The target was a hemerythrin-like domain-containing protein from a Gammaproteobacteria bacterium, or possibly one domain of it. The site was a mostly helical surface, formed by a stretch in the middle of the chain and the region near its C-terminus.

Target sequence: MKRSPELIPLSKEHHESLVLAKKCQRIAAAGKHGDIELLCQQIVRTFSGKWEQHFRSEETGIFLLAEAHGGEMAILCGQLREEHDRLREIHRAMKGGDCSGLNAFGELLQTHTRKEERELFPLLEASFSDEQLLLATAKHKKQKGDATNVIKLSLTSCLL

The starting design was a 76-residue minibinder, with two helices joined by a loop: GEEEELEELGRRIRKASTLLGMTVIVVEQHAKDGDLSEEEVAELRRMIEKVRKHIEYHEKAHKKRLARFKKRKAAQ

This is the structural model for those sequences.
Amino acid sequence: MKRSPELIPLSKEHHESLVLAKKCQRIAAAGKHGDIELLCQQIVRTFSGKWEQHFRSEETGIFLLAEAHGGEMAILCGQLREEHDRLREIHRAMKGGDCSGLNAFGELLQTHTRKEERELFPLLEASFSDEQLLLATAKHKKQKGDATNVIKLSLTSCLL
Amino acid sequence: GEEEELEELGRRIRKASTLLGMTVIVVEQHAKDGDLSEEEVAELRRMIEKVRKHIEYHEKAHKKRLARFKKRKAAQ
């Protein structure tokens, strides 16, 4: 148990990702077209308000930290950004009525989520202060305390 | 040596720019949501501008120093 409080909101969303990913794989494996179509429609309805928002928050937050850090973390971040784009592509096909990618969506979402939880997050926690992580995750509105003080402290840390 | 110092300074400048960008996003989100008073947002925006100019100054100085270092090394 070493999850930084600032990353907990993302980890909770990642739990939801894993639940969805397992459901995608199970429904696809059972092969009932009606069930596949219903889950596909559920994904289409919720993608922009949940998963796209989740992806954009990472891309404008913790992924920027990872890229600024460089090295192994930046390489990992490039893979994660590519996986976001692949998930967007499958979603676009679903939105157009093509639900054949349901299993692929589930498999990718699962491996992507695990990569973030098991590889990226420990690196972030080892490399950045709580204040830097708080700033990078502020879009989740689960930020605690005095936002003004956190922002001012971050600005002071930008002085060279 | 000097090459390593310039590389480290470059990393520090990039990190500062990234953190400033994130800070701007956070401040604008709070302004949109109404979580901060108009006076507090205005103060934070003024502080952001001051820090931005600070980073720009160091970026320009670093670019000049790097160019001089590369010129000296090419002359060897």

All structures and effects on binding were computed, not measured. The starting design had no reliable placement on the target. Each trial edited the binder in the best design so far, and only improvements were carried forward.

Trial 1 made V27F, and predicted binding weakened relative to the starting design. The edit put a large aromatic ring in place of a small branched side chain on binder helix 1. Neither version could be placed reliably on the target, so no contact explained the loss.

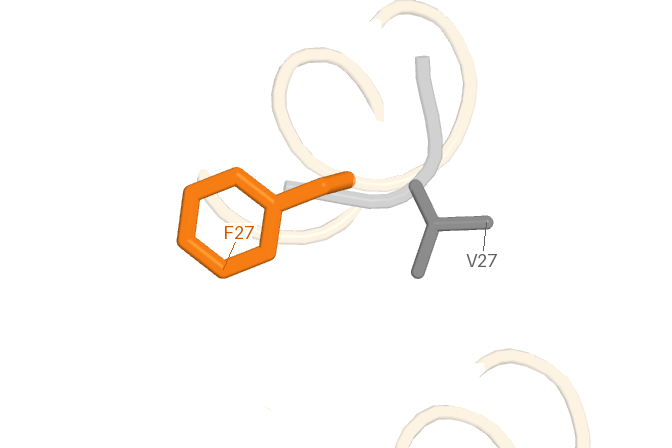
V27F, with the old binder laid onto the new pose, the old side chain gray and the new one orange; target residues, blue in close-ups, are too distant to be drawn. Dashes in these pictures mark polar contacts in a single prediction; only those that persist from model to model count as bonds in the text.

In trial 2, E59K and A67K together seemed to do almost nothing to predicted binding. They made binder helix 2 more positive, but neither lysine found a lasting partner on the target. The starting design stayed in place.

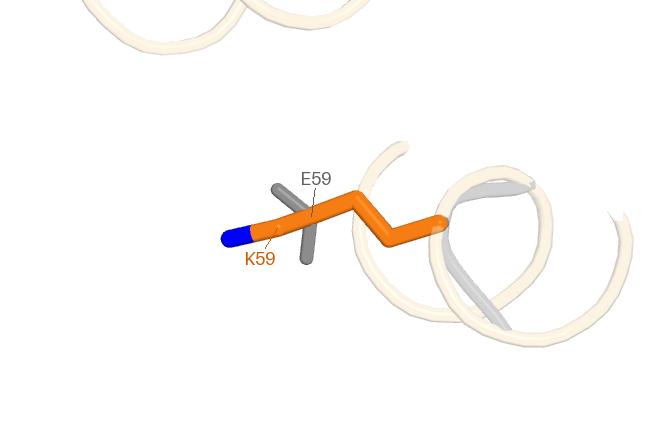
E59K, with the old binder laid onto the new pose and no target residue near enough to draw.

Trial 3 paired V51M with H54F, and predicted affinity was essentially flat. Methionine and phenylalanine offered more nonpolar surface on binder helix 2, but the binder still had no well-defined position on the target.

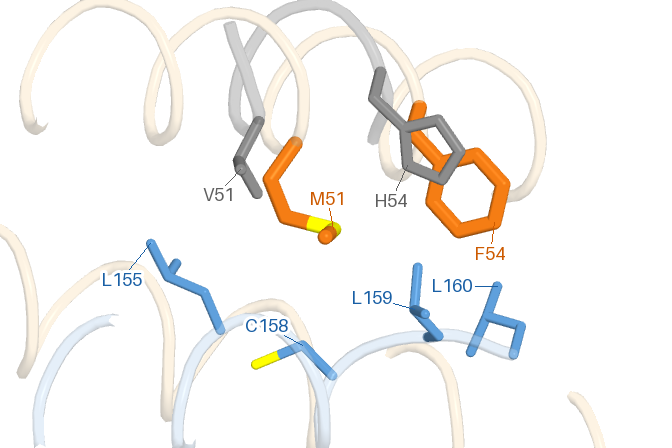
V51M and H54F, with target L155, C158, L159 and L160.

Trial 4 set R12K against the best design so far, and predicted binding was about tied. This swap on binder helix 1 preserved the positive charge and left the placement as uncertain as before.

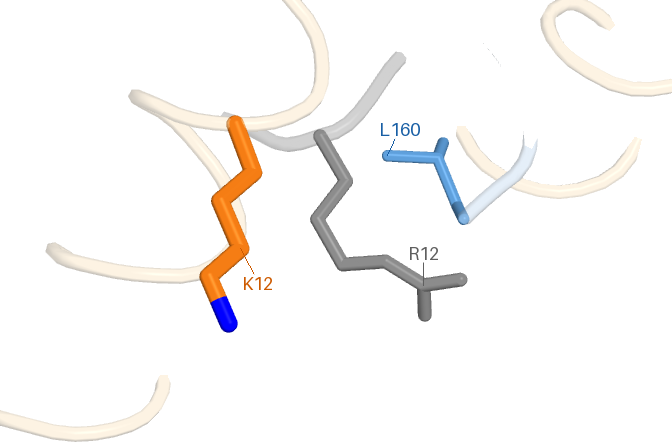
R12K, with target L160.

In trial 5, the variant with D35F and H54K had a higher predicted affinity than the best design so far. The binder now settled into a defined pose. In its loop, F35 lay against target K139, K144 and A147, with a backbone hydrogen bond to K144. On helix 2, binder K54 rested against target L159. Lysine has a long hydrocarbon stem beneath its charge, which plausibly suited both contacts. Neither edit was tried alone, so the credit could not be divided, and both were carried forward.

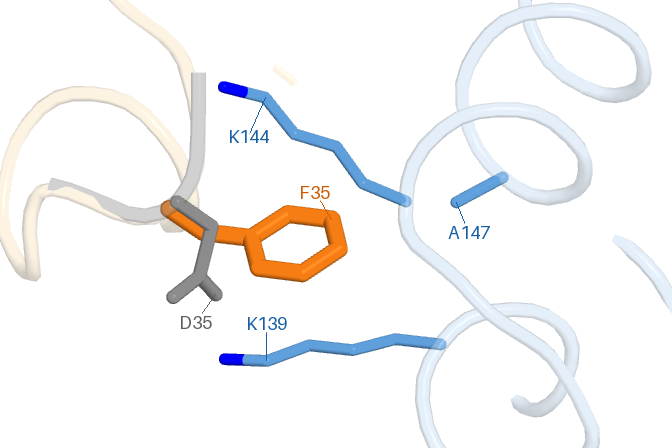
D35F, with the old binder laid onto the new pose, beside target K139, K144 and A147.

Trial 6 made L19P, and modelled binding weakened. On helix 1, binder L19 had nestled against target S154, S157 and C158, whereas proline only grazed target Q132. Binder A16 lost target C158, and binder T23 lost target S154 and L155. New contacts from binder V26, H30 and D33 did not compensate. Proline lacks both leucine's reach and the backbone NH that a helix needs, so it probably disturbed the fit of this whole stretch.

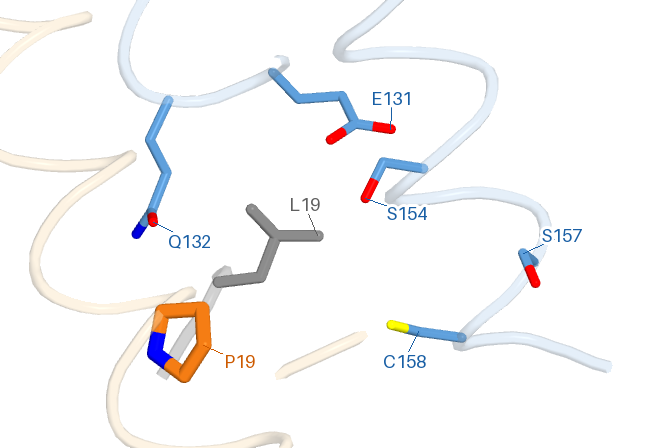
L19P, with target E131, Q132, S154, S157 and C158.

In trial 7, R12L seemed to help predicted binding, and it was kept. Both side chains only brushed target L160, so direct contact did not explain the gain. Further along helix 1, binder L19 gained target Q132, and binder I25 and V26 gained target L65, while a salt bridge between binder E40 and target K144 disappeared. The benefit may have come from a closer seating of helix 1.

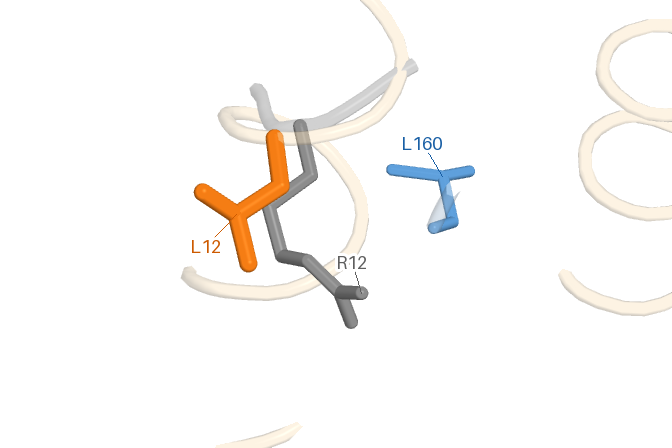
R12L, with target L160.

Trial 8 made M47E, and predicted affinity went sharply down. On helix 2, binder M47 had lain against target K152 and L155, but glutamate kept only a faint touch on L155. It formed no salt bridge with the nearby lysine. This spot apparently called for a long nonpolar side chain, since a carboxylate is costly to pull out of water and press against a leucine.

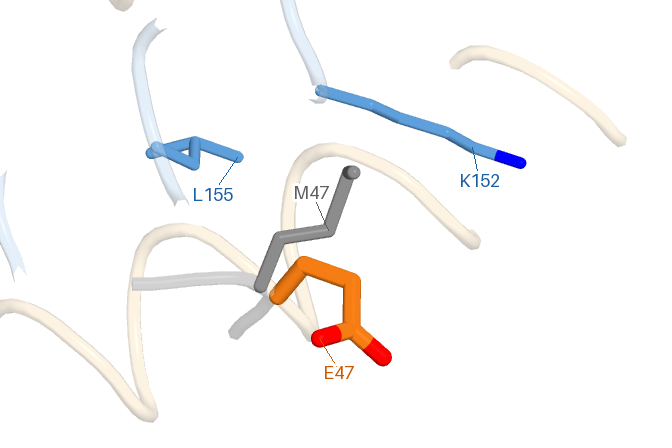
M47E, with target K152 and L155.

Trial 9 compared L19I plus I55Y with the best design so far, which held a large advantage in predicted binding. Binder L19 had contacted target E131, Q132, S157 and C158, while isoleucine scarcely reached Q132. On helix 2, binder Y55 met target C158 more fully than I55 had, but the pose shifted and binder M22 lost target L65 and Q132. Isoleucine branches closer to the backbone than leucine and may have fitted poorly, although the tyrosine could also have displaced the binder.

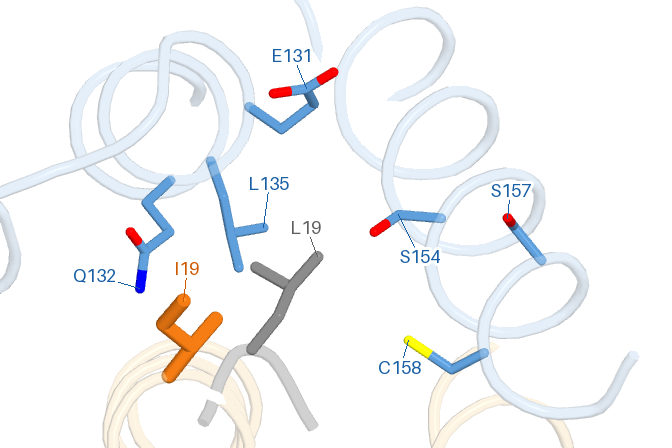
L19I, with target E131, Q132, L135, S154, S157 and C158.

In trial 10, the variant with L19Y and E43D had a far lower computed affinity. Binder L19 had been packed against the target, and binder E43 on helix 2 had formed a salt bridge with target K152. The variant could no longer be placed reliably. Tyrosine may have been too bulky, or aspartate too short to reach the lysine, but the trial did not separate these possibilities.

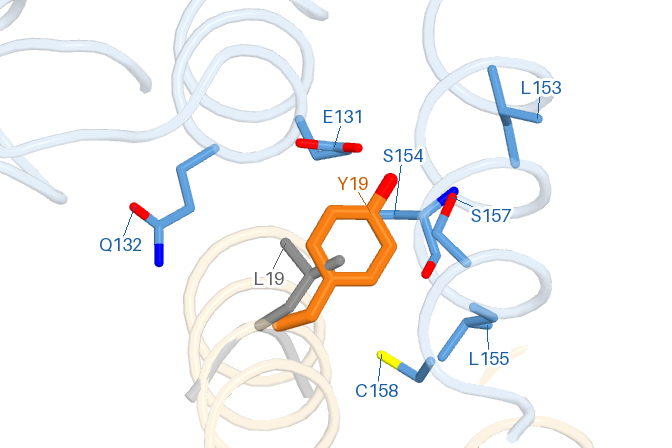
L19Y, with the variant laid onto the earlier design's pose, beside target E131, Q132, L153, S154, L155, S157 and C158.

Trial 11 combined H30S with F35D, and predicted binding improved. Near the end of helix 1, binder H30 had leaned on target K139, and serine now formed a hydrogen bond to it. Binder position 35, an aspartate again, traded its packing against target K139, K144 and A147 for salt bridges with target R56 and K139. Binder L44 also gained target T148, though binder T23 lost its hydrogen bond to target S154. Polar partners plausibly suited this positive patch better than rings did. The gain belonged to the pair, and both edits were carried forward.

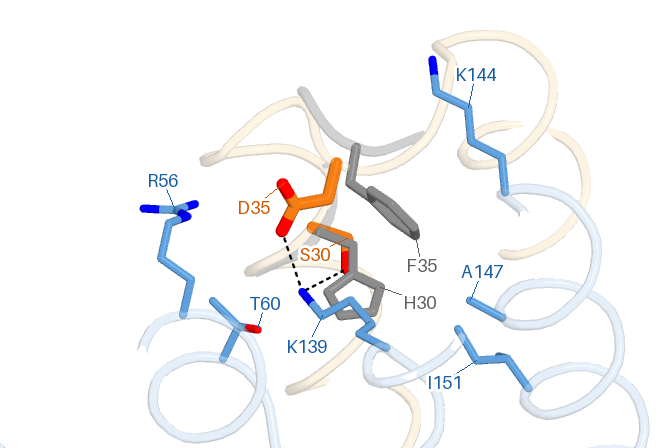
H30S and F35D, with target R56, T60, K139, K144, A147 and I151.

In trial 12, L12R with V24E seemed to make little difference to modelled binding, and neither was kept. On binder helix 1, position 12 still only skimmed target L160, and position 24 had no lasting contact before or after. The salt bridge to target R56 passed from binder D35 to binder D33. The contacts did not explain why arginine could return here without a clear cost when replacing it had helped earlier.

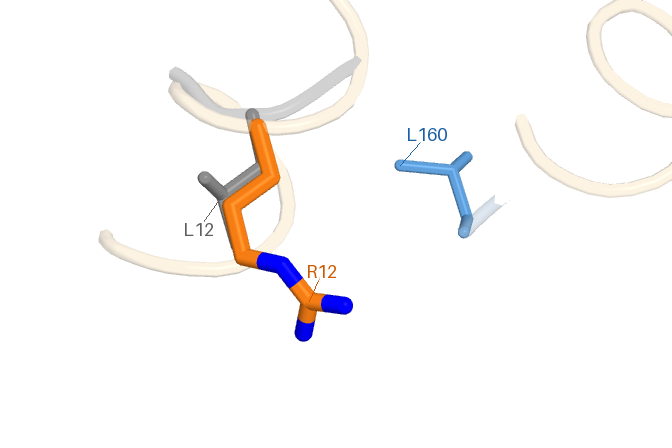
L12R, with target L160.

Trial 13 made A61R, and predicted affinity stayed about level. Neither side chain at this position on binder helix 2 engaged the target steadily, which probably explained the tolerance for a large charged residue. Binder E43 lost its packing against target K152 without evident cost. The edit was not retained.

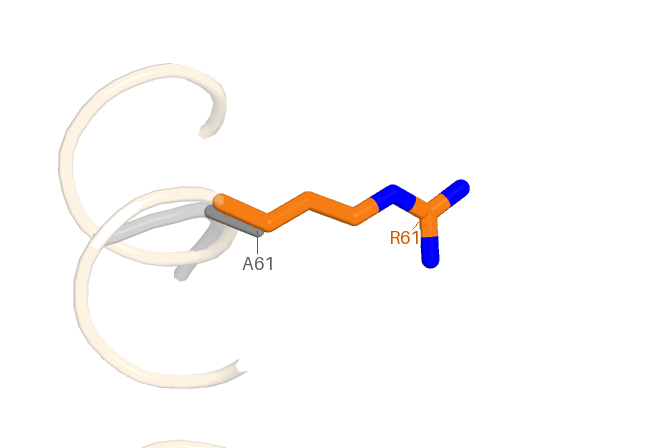
A61R, with no target residue near enough to draw.

Trial 14 set M47E plus H58M against the best design so far, and the binding prediction went heavily against the variant. Binder E47 again gave up methionine's packing on target K152 and L155 for a glancing contact with L155. Position 58, also on binder helix 2, had no steady partner in either form. The pose moved, bringing binder R14 to target A68 and taking binder L19 off target E131 and S154. Since M47E alone had been very costly, it was the likely cause.

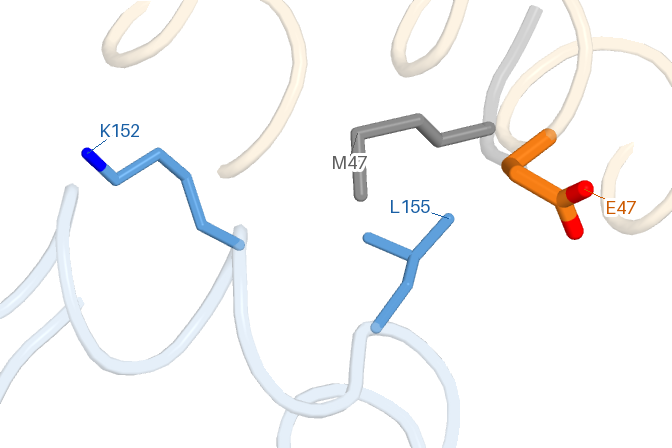
M47E, with target K152 and L155.

In trial 15, the variant with L20I and I25Y, both on helix 1, had a much lower expected affinity. Binder L20 had lightly touched target L155 and C158, and isoleucine brushed only L155. Binder I25 had sat against target L64 and L65, whereas tyrosine lay against target K139 in a shifted pose. The larger, partly polar ring may not have fitted the leucine pair, though a contribution from L20I could not be excluded.

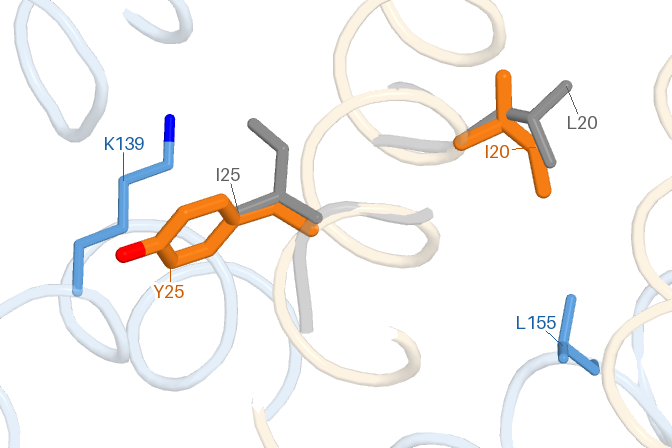
L20I and I25Y, with the old binder laid onto the new pose, beside target K139 and L155.

Trial 16 made T18E and S30H on helix 1, and computed binding weakened. Binder position 18 hardly met target Q132 in either form. Binder H30 rested against target K139 without serine's hydrogen bond. Binder D35 lost its salt bridge to target R56, and binder E40 its hydrogen bond to target T148, although binder D33 gained a salt bridge to target K139. The result agreed with trial 11 in suggesting a preference for serine, but neither trial isolated it.

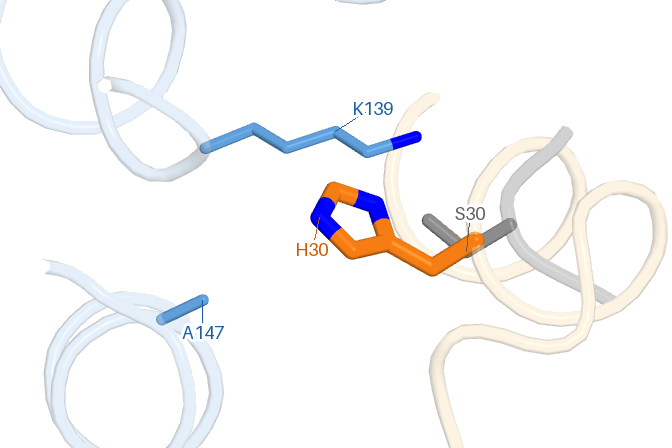
S30H, with target K139 and A147.

In trial 17, L44I with M47S seemed to hurt predicted binding badly. On helix 2, binder I44 kept leucine's contact with target I151 but lost target T148. Binder S47 lost target K152 and only grazed target L155. The pose shifted, and binder L19 came away from target E131, S154 and C158. Serine, like glutamate, probably could not replace methionine's nonpolar bulk, though L44I may have shared the blame.

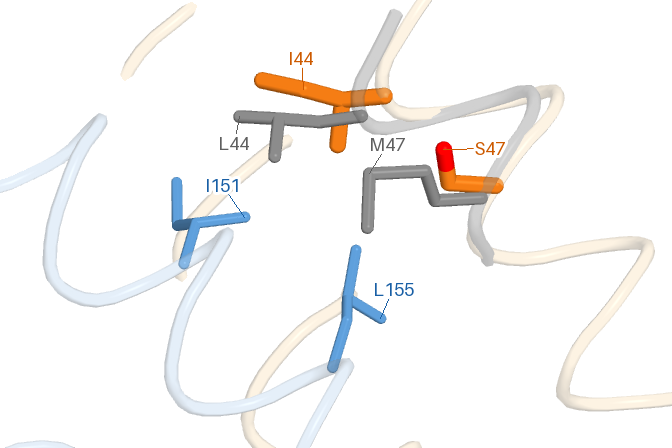
L44I and M47S, with the old binder laid onto the new pose, beside target I151 and L155.

Trial 18 compared Q29R plus L36F with the best design so far, and predicted binding came out roughly even. On helix 1, binder R29 kept glutamine's contact with target L64 but brought a positive charge near target R81. In the loop, binder F36 packed against target A147, T148 and I151, where leucine had only brushed the last two. Binder E40 and L44 lost their contacts with target T148. The added packing may have been offset by these losses and by charge repulsion. Neither edit was kept.

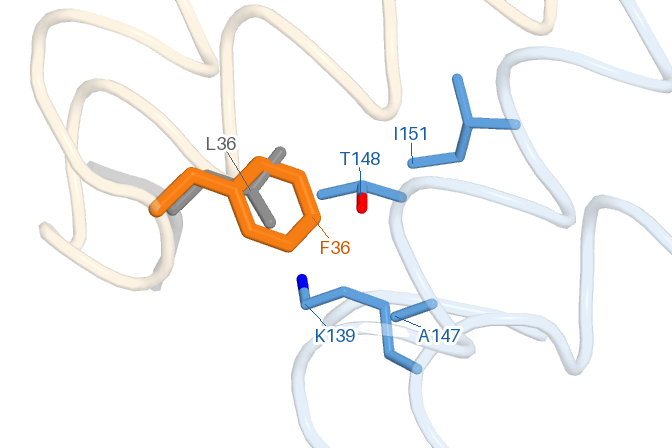
L36F, with target K139, A147, T148 and I151.

The overall best was the design from trial 11. It differed from the start by R12L, H30S and H54K, since position 35 had returned to aspartate. Its predicted binding was far better than the starting design's, and its interface was modelled with confidence.

Final sequence: GEEEELEELGRLIRKASTLLGMTVIVVEQSAKDGDLSEEEVAELRRMIEKVRKKIEYHEKAHKKRLARFKKRKAAQ

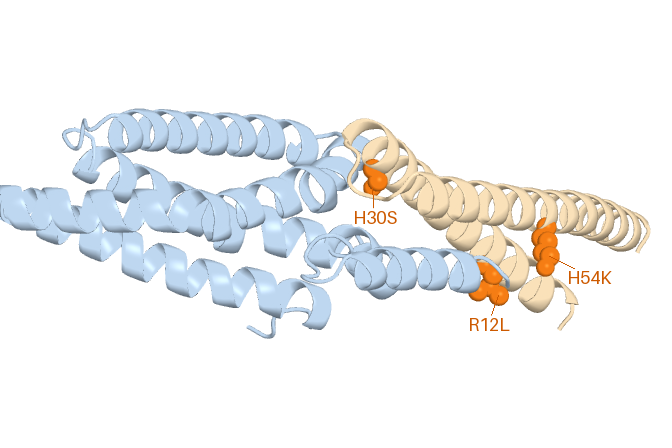
The whole final complex, with the target pale blue, the binder pale orange and the side chains that differ from the start as orange spheres.

Taken together, the predictions favored a largely nonpolar face spanning both binder helices. The best-supported positions were binder 19, with leucine against target E131, Q132, S154, S157 and C158, and binder 47, with methionine against target K152 and L155. Around them, binder M22, I25 and V26 covered target L65, binder L44 met target T148 and I151, and binder T23, I48 and V51 gathered around target L155. Several of these supporting positions were never varied.

At the rim, the predictions favored polar partners for the target's positive charges: binder S30 for target K139, binder D35 for target R56 and K139, and binder E43 for target K152. Binder K54 lay against target L159. These choices were examined only in paired edits, and the benefit of leucine at binder position 12 appeared to depend on context.

The predictions argued most directly against proline at binder position 19 and glutamate at 47. Paired edits also cast doubt on isoleucine or tyrosine at 19, serine at 47 and tyrosine at 25. Positive charge added away from the interface, at binder positions 59, 61 and 67, brought no predicted gain.